# Side-chain replacements in a nanobody against UPF0250 protein DKW60_18310

Target, UPF0250 protein DKW60_18310 from Pseudomonadota: MSEEQESLIDFPCDFMIKAMGKTDSDFHQNVVEIGHRHDPKFDVTRIVARESKNGTYTSLSVTVYAESKPHLDKIYQDLFDNEHVLWAL

Starting nanobody, numbered sequentially along the chain: QVQLVESGGGSVQAGGSLRLSCAASGSIGSNYVMAWFRQAPGKGREGVAVIGDFTLIKDAVKGRFTISQDNAKNTLYLQMNSLKPEDTAMYYCAAMAVEYGGDGIIFKIDKLYWGQGTQVTVSS

This is the structural model for those sequences.
Amino acid sequence: MSEEQESLIDFPCDFMIKAMGKTDSDFHQNVVEIGHRHDPKFDVTRIVARESKNGTYTSLSVTVYAESKPHLDKIYQDLFDNEHVLWAL
Amino acid sequence: QVQLVESGGGSVQAGGSLRLSCAASGSIGSNYVMAWFRQAPGKGREGVAVIGDFTLIKDAVKGRFTISQDNAKNTLYLQMNSLKPEDTAMYYCAAMAVEYGGDGIIFKIDKLYWGQGTQVTVSS
Repeated sequence: MSEEQESLIDFPCDFMIKAMGKTDSDFHQNVVEIGHRHDPKFDVTRIVARESKNGTYTSLSVTVYAESKPHLDKIYQDLFDNEHVLWAL
Repeated sequence: QVQLVESGGGSVQAGGSLRLSCAASGSIGSNYVMAWFRQAPGKGREGVAVIGDFTLIKDAVKGRFTISQDNAKNTLYLQMNSLKPEDTAMYYCAAMAVEYGGDGIIFKIDKLYWGQGTQVTVSS
């Protein structure tokens, strides 16, 4: 999280994370598991999926309840370190 | 259309340093986000570092690798220090188009561009 981003975020908040992975993989399931790990009440209504035109990639818009910058940073780290998450932003 | 050219790879001994560069065609501005990926032999391609509105870096390389970008966002860098044999991989630069909407950023995943890659080999 950049220093400029910090001044604009007022925690706690719902924060939308964008992630990308291969459609034909455990990507979606791994993102759901990460969401549940950080918010026990996380559910599938917080995820919106879109596929690439050829179906190779899926992007997920994942809304998480972030309690603080360190909390949000941990969620991002878990996503970015996951082998099926190609891109998180 | 975006073209990406990586450079700066090579062979080094463990503990050494390398600086990767990625030159992007034209001005890609704020409509693209850029990242470094790597692919080790027998493994899938994985994200290493992303630069955009904020910076993400893989935990395994935190404190050793630093991603940066020039003011025009035409060149992406990856400074790699304290290299380990586990860092051996083909390193790729990537750029993905984005849109800014009312609900934040949107990946334009059909406009994802890859460089040809630059090999990094770290010997013990």

All structures and binding outcomes here are computed predictions, and none comes from an assay.

## Lys108Asp

Lys108Asp, in the binder's CDR3, is predicted to bind more tightly than the starting design. Neither side chain holds a steady contact with the target, so contacts do not explain the gain. Target Arg50 lies nearby and may prefer a negative neighbour to a positive one. This mutant becomes the running best.

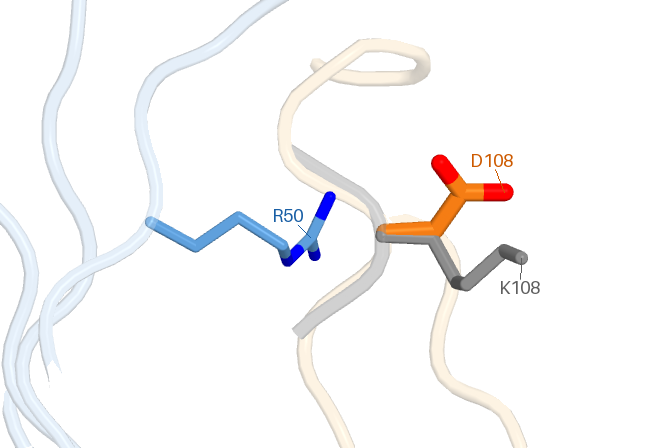
Lys108Asp near target Arg50, with the old side chain gray, the new one orange and the target's residues blue. Throughout, dashed lines are the polar contacts of just the one model drawn; a bond that most other predictions lack is treated as absent in the text.

## Leu56Phe

From what the model says, Leu56Phe in CDR2 likely diminishes binding. Leucine rests against target Tyr76, Phe80 and Ala88, whereas phenylalanine reaches only the two aromatics. Binder Lys58 also loses its hydrogen bond to the target's Phe80 backbone and its contact with Asp81. The rigid ring probably fits less well, and Leu56 stays.

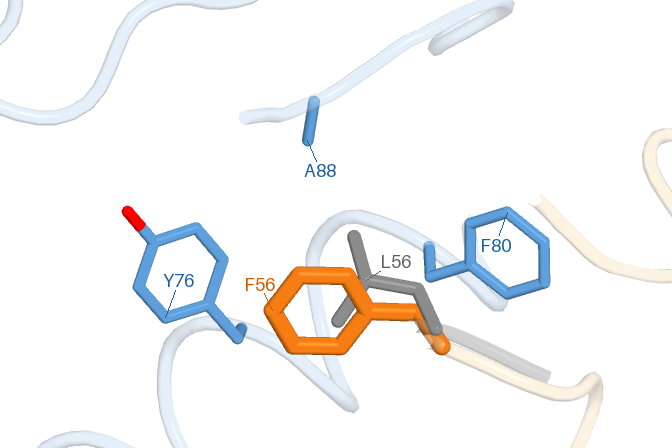
Leu56Phe with target Tyr76, Phe80 and Ala88.

## Ala35Phe

With Ala35Phe in CDR1, the binder is expected to fall far short of the running best. Both residues touch target Trp87, but binder Val33 now loses that tryptophan, and binder Leu56 loses target Ala88. A large ring in place of a methyl group plausibly holds the surfaces apart. Ala35 is retained.

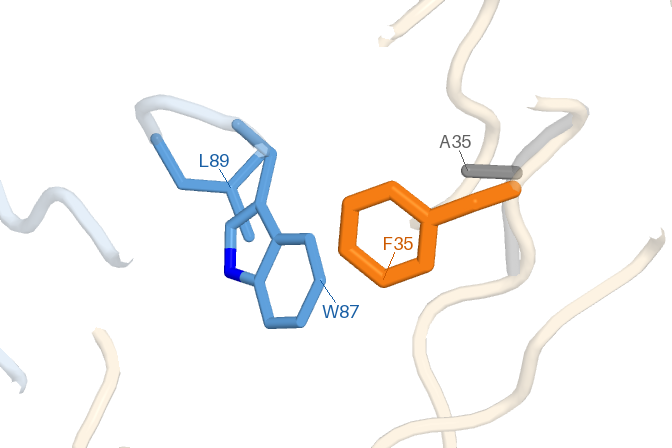
Ala35Phe with target Trp87 and Leu89.

## Val50Tyr

In the predictions, Val50Tyr in CDR2 appears to compromise binding. Tyrosine meets target Phe80 and Trp87 just as valine does, yet other binder residues lose contact with target Ala88, Asp81 and Thr58. The extra bulk seems to disturb the fit without finding a new partner, so Val50 remains.

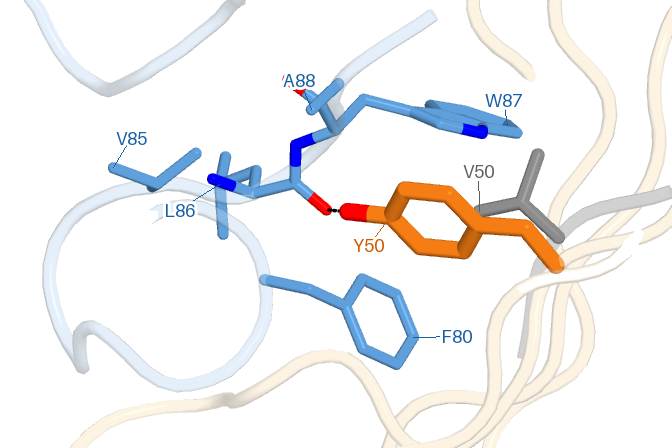
Val50Tyr with target Phe80, Trp87 and Ala88.

## Phe107Tyr

The Phe107Tyr mutant's predicted affinity drops sharply. This CDR3 phenylalanine lies against target Lys18, Ala19, Met20, Trp87 and Leu89. Tyrosine adds hydrogen bonds to the backbone of Ala19 and Met20 but gives up packing against Ala19 and Trp87. Burying a hydroxyl means stripping it of water, and the new bonds apparently cannot repay both that cost and the lost packing. Phe107 is kept.

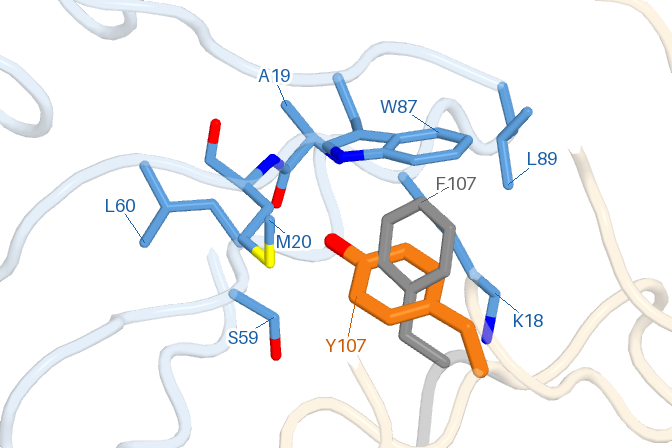
Phe107Tyr with target Lys18, Ala19, Met20, Trp87 and Leu89.

## Phe54Arg

Phe54Arg, in CDR2, is predicted to bind far more tightly than the running best. Phenylalanine touches target Tyr76 and Leu89. Arginine keeps Tyr76 and forms salt bridges with target Glu6 and Asp73, which probably outweigh repulsion from nearby target Lys69.

The interface also spreads. Binder Asp53 now touches target Ser2 and makes a backbone-to-backbone hydrogen bond with target Glu3, while binder Asp103 gains a backbone hydrogen bond to target Lys18. Arg54 joins Asp108 in the running best.

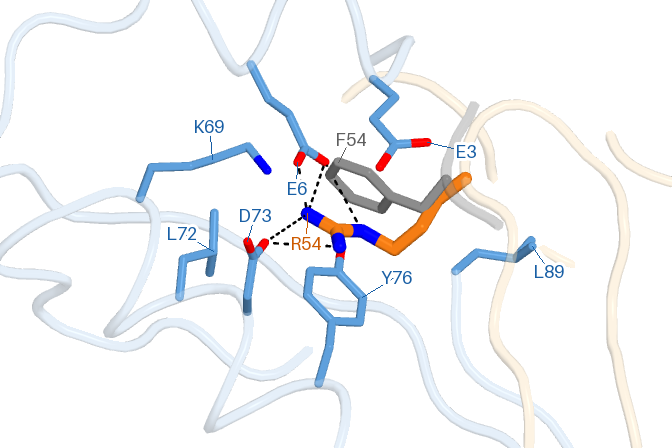
Phe54Arg with target Glu3, Glu6, Lys69, Asp73 and Tyr76.

## Ile105Pro

With Ile105Pro in CDR3, the binder is expected to outbind the running best. Both residues make a backbone hydrogen bond to target Lys18 and touch target Leu89, and binder Leu112 actually loses target Trp87. The contacts therefore do not explain the gain. Proline restricts backbone rotation and may hold the loop in a suitable shape. Pro105 is carried forward.

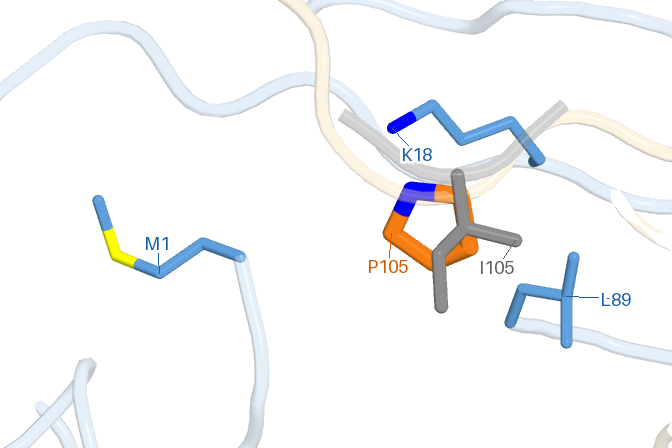
Ile105Pro with target Met1, Lys18 and Leu89.

## Ile109Pro

As modelled, Ile109Pro in CDR3 severely compromises binding. Isoleucine spans target Met20, Ser52, Tyr57, Thr58 and Ser59, and proline misses the last two. Unlike at binder position 105, proline here costs direct contacts, suggesting that this site needs the reach of a branched side chain. Ile109 stays.

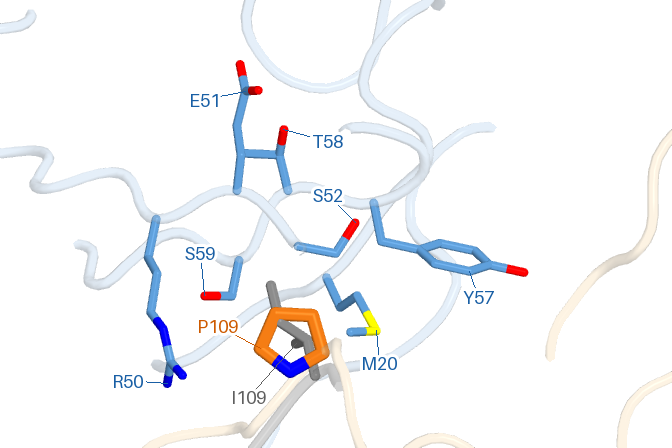
Ile109Pro with target Met20, Ser52, Tyr57, Thr58 and Ser59.

## Leu56Phe alongside Arg54 and Pro105

When Leu56Phe is made in the updated running best, predicted affinity decreases again. The ring still misses target Ala88, and binder Arg54 loses a salt bridge that it makes with target Glu3 in the running best. New contacts elsewhere, with target Asp81 and Arg50, apparently do not compensate. Two similar results point to a local misfit, and Leu56 remains.

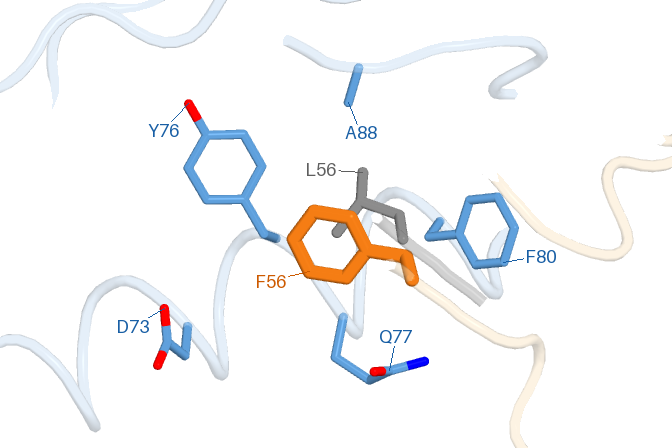
Leu56Phe with target Tyr76, Gln77, Phe80 and Ala88.

## Gly101Ser

Gly101Ser, in CDR3, is predicted to be about as tight as the running best. Neither residue engages the target consistently, so the added hydroxyl has no obvious partner. Gly101 is retained.

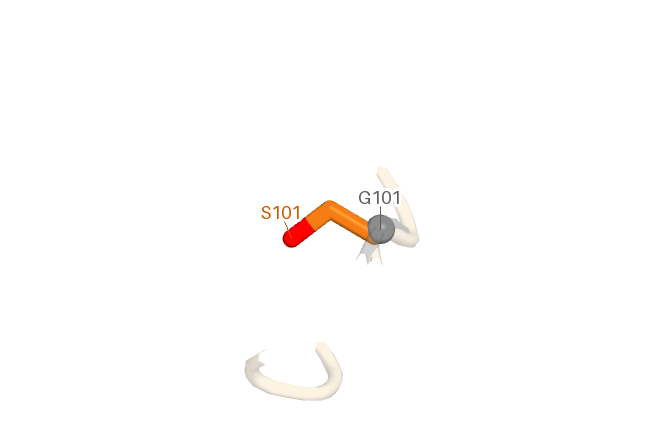
Gly101Ser, with no target residue close enough to draw.

## Lys111Glu

According to the model, Lys111Glu in CDR3 likely has little effect on binding. Neither side chain makes a lasting target contact. The contrast with Lys108Asp suggests that the location of a charge reversal matters more than the binder's net charge. Lys111 is kept.

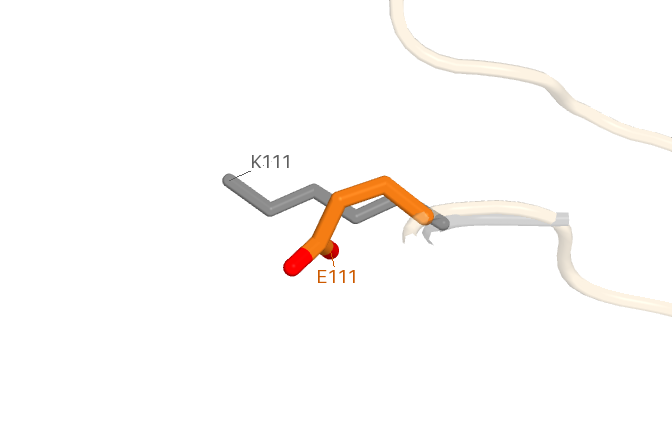
Lys111Glu, with no target residue near enough to appear.

## Asp110Tyr

With Asp110Tyr in CDR3, the binder is expected to underperform the running best by a wide margin. Both residues touch target Ser52 and Lys53 and hydrogen-bond to the Lys53 backbone, so their own contacts do not explain the drop. Removing a negative charge beside that lysine may matter, as may contacts lost elsewhere with target Ser2, Met16 and Thr58. Asp110 stays.

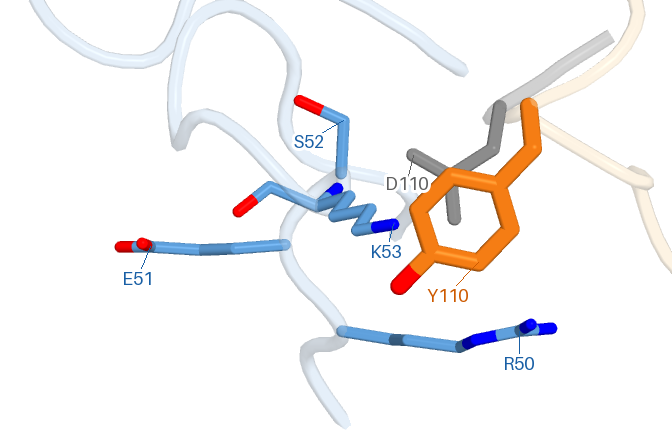
Asp110Tyr with target Arg50, Glu51, Ser52 and Lys53.

## Met96Val

In the calculations, Met96Val in CDR3 appears to be neutral. Valine preserves methionine's contacts with target Met20 and Trp87, although binder Phe107 loses target Ala88. Either hydrophobic side chain seems adequate, and the running best keeps Met96.

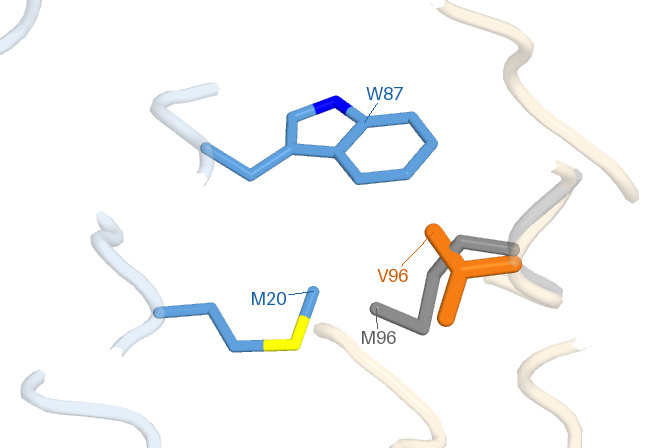
Met96Val with target Met20 and Trp87.

## Phe107Leu

The Phe107Leu mutant's computed affinity decreases. Leucine retains target Lys18, Ser59 and Leu89 and gains a backbone hydrogen bond to target Arg50, but loses Ala19, Met20, Trp87 and Ala88. Like tyrosine, it gives up Trp87, suggesting that an unsubstituted aromatic ring best fills this CDR3 site. Phe107 remains.

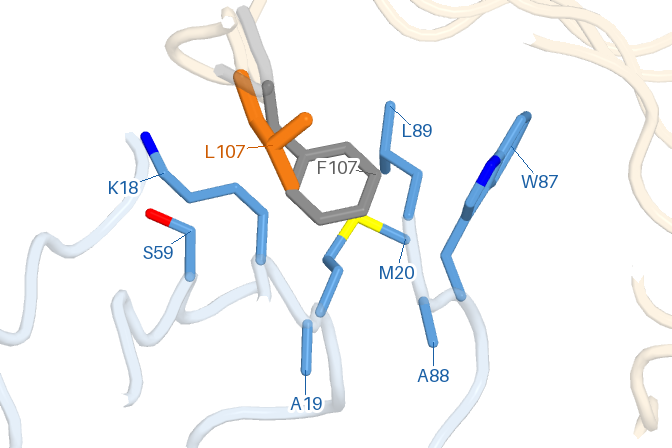
Phe107Leu with target Lys18, Ala19, Met20, Trp87 and Leu89.

## Ala95Leu

Ala95Leu, in CDR3, is predicted to be roughly indistinguishable from the running best. Both residues only graze target Trp87, so the larger side chain seems to add little useful surface. Binder Asp53 picks up target Met1 without evident benefit, and Ala95 is retained.

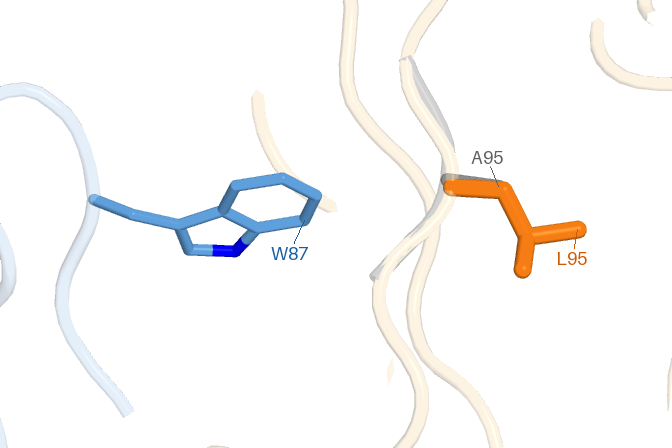
Ala95Leu with target Trp87.

## Ala95Gly

From what the model says, Ala95Gly likely leaves binding about the same. Contact with target Trp87 stays marginal, and binder Asp53 loses target Ser2. With both larger and smaller residues tolerated, this side chain probably contributes little to the interface. Ala95 stays.

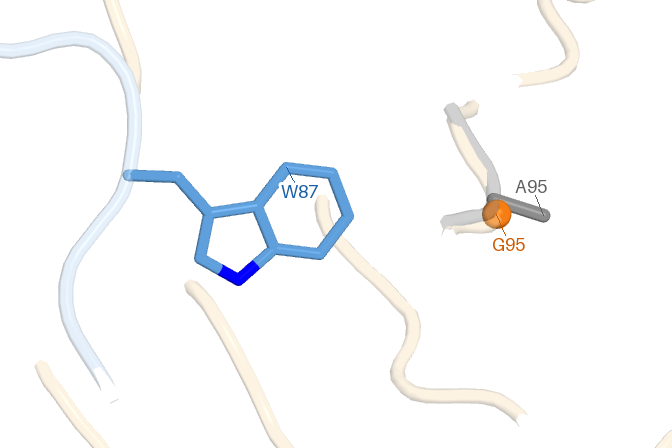
Ala95Gly with target Trp87.

## Ala35Val

With Ala35Val in CDR1, the binder is expected to bind far more weakly than the running best. Valine still touches target Trp87, but binder Val33 loses target Leu89, and contacts with target Ser2 and Met16 disappear. Taken with Ala35Phe, this suggests that even two extra carbons crowd the site. Ala35 is kept.

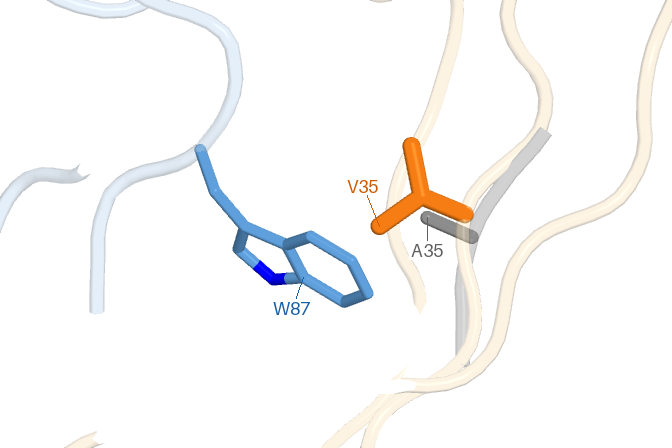
Ala35Val with target Trp87.

## Asp110Arg

As computed, Asp110Arg in CDR3 greatly compromises binding. Arginine still touches target Lys53 but loses the hydrogen bond to its backbone and the contact with target Ser52. Both replacements at this position add bulk and remove a negative charge, so a short acidic side chain probably suits this target loop. Asp110 remains.

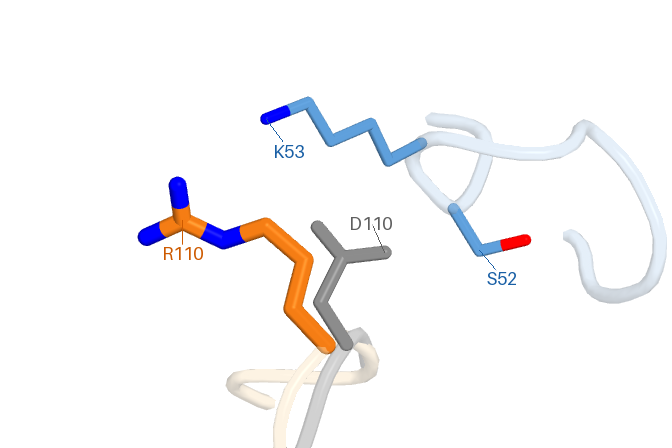
Asp110Arg with target Ser52 and Lys53.

## The final design

The best design overall combines Phe54Arg, Ile105Pro and Lys108Asp. It is predicted to bind far better than the starting nanobody, and its interface is modelled with confidence.

Final sequence: QVQLVESGGGSVQAGGSLRLSCAASGSIGSNYVMAWFRQAPGKGREGVAVIGDRTLIKDAVKGRFTISQDNAKNTLYLQMNSLKPEDTAMYYCAAMAVEYGGDGPIFDIDKLYWGQGTQVTVSS

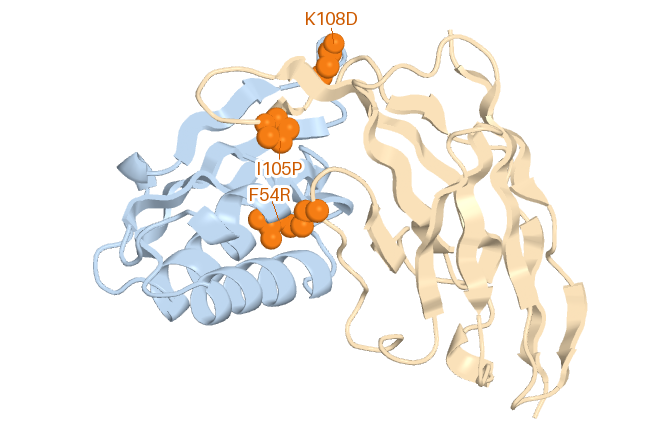
The final complex, with the target pale blue, the binder pale orange and the side chains of Arg54, Pro105 and Asp108 as orange spheres.

## What this target wants from a binder

The predictions favor a close hydrophobic fit over the target's strand residues Met20, Trp87 and Leu89 and its helix residues Tyr76 and Phe80. On the binder, that means a tiny Ala35, compact aliphatic Val50 and Leu56, aromatic Phe107 and branched Ile109. Binder Val33, Phe37 and Ala94 also line Trp87, though no mutant tests them.

Around this core, the predictions favor complementary charge: binder Arg54 facing target Glu3 and Glu6, binder Asp110 beside target Lys53, and binder Asp108, perhaps because target Arg50 is near. Proline is favored at binder position 105, while positions 95, 96, 101 and 111 tolerate the replacements tried without gaining from them.

The binder changes to avoid are added bulk at 35, aromatic rings at 50 or 56, tyrosine or leucine at 107, proline at 109, and large nonacidic residues at 110. In these models, a new hydrogen bond is a poor trade for well-fitted hydrophobic packing.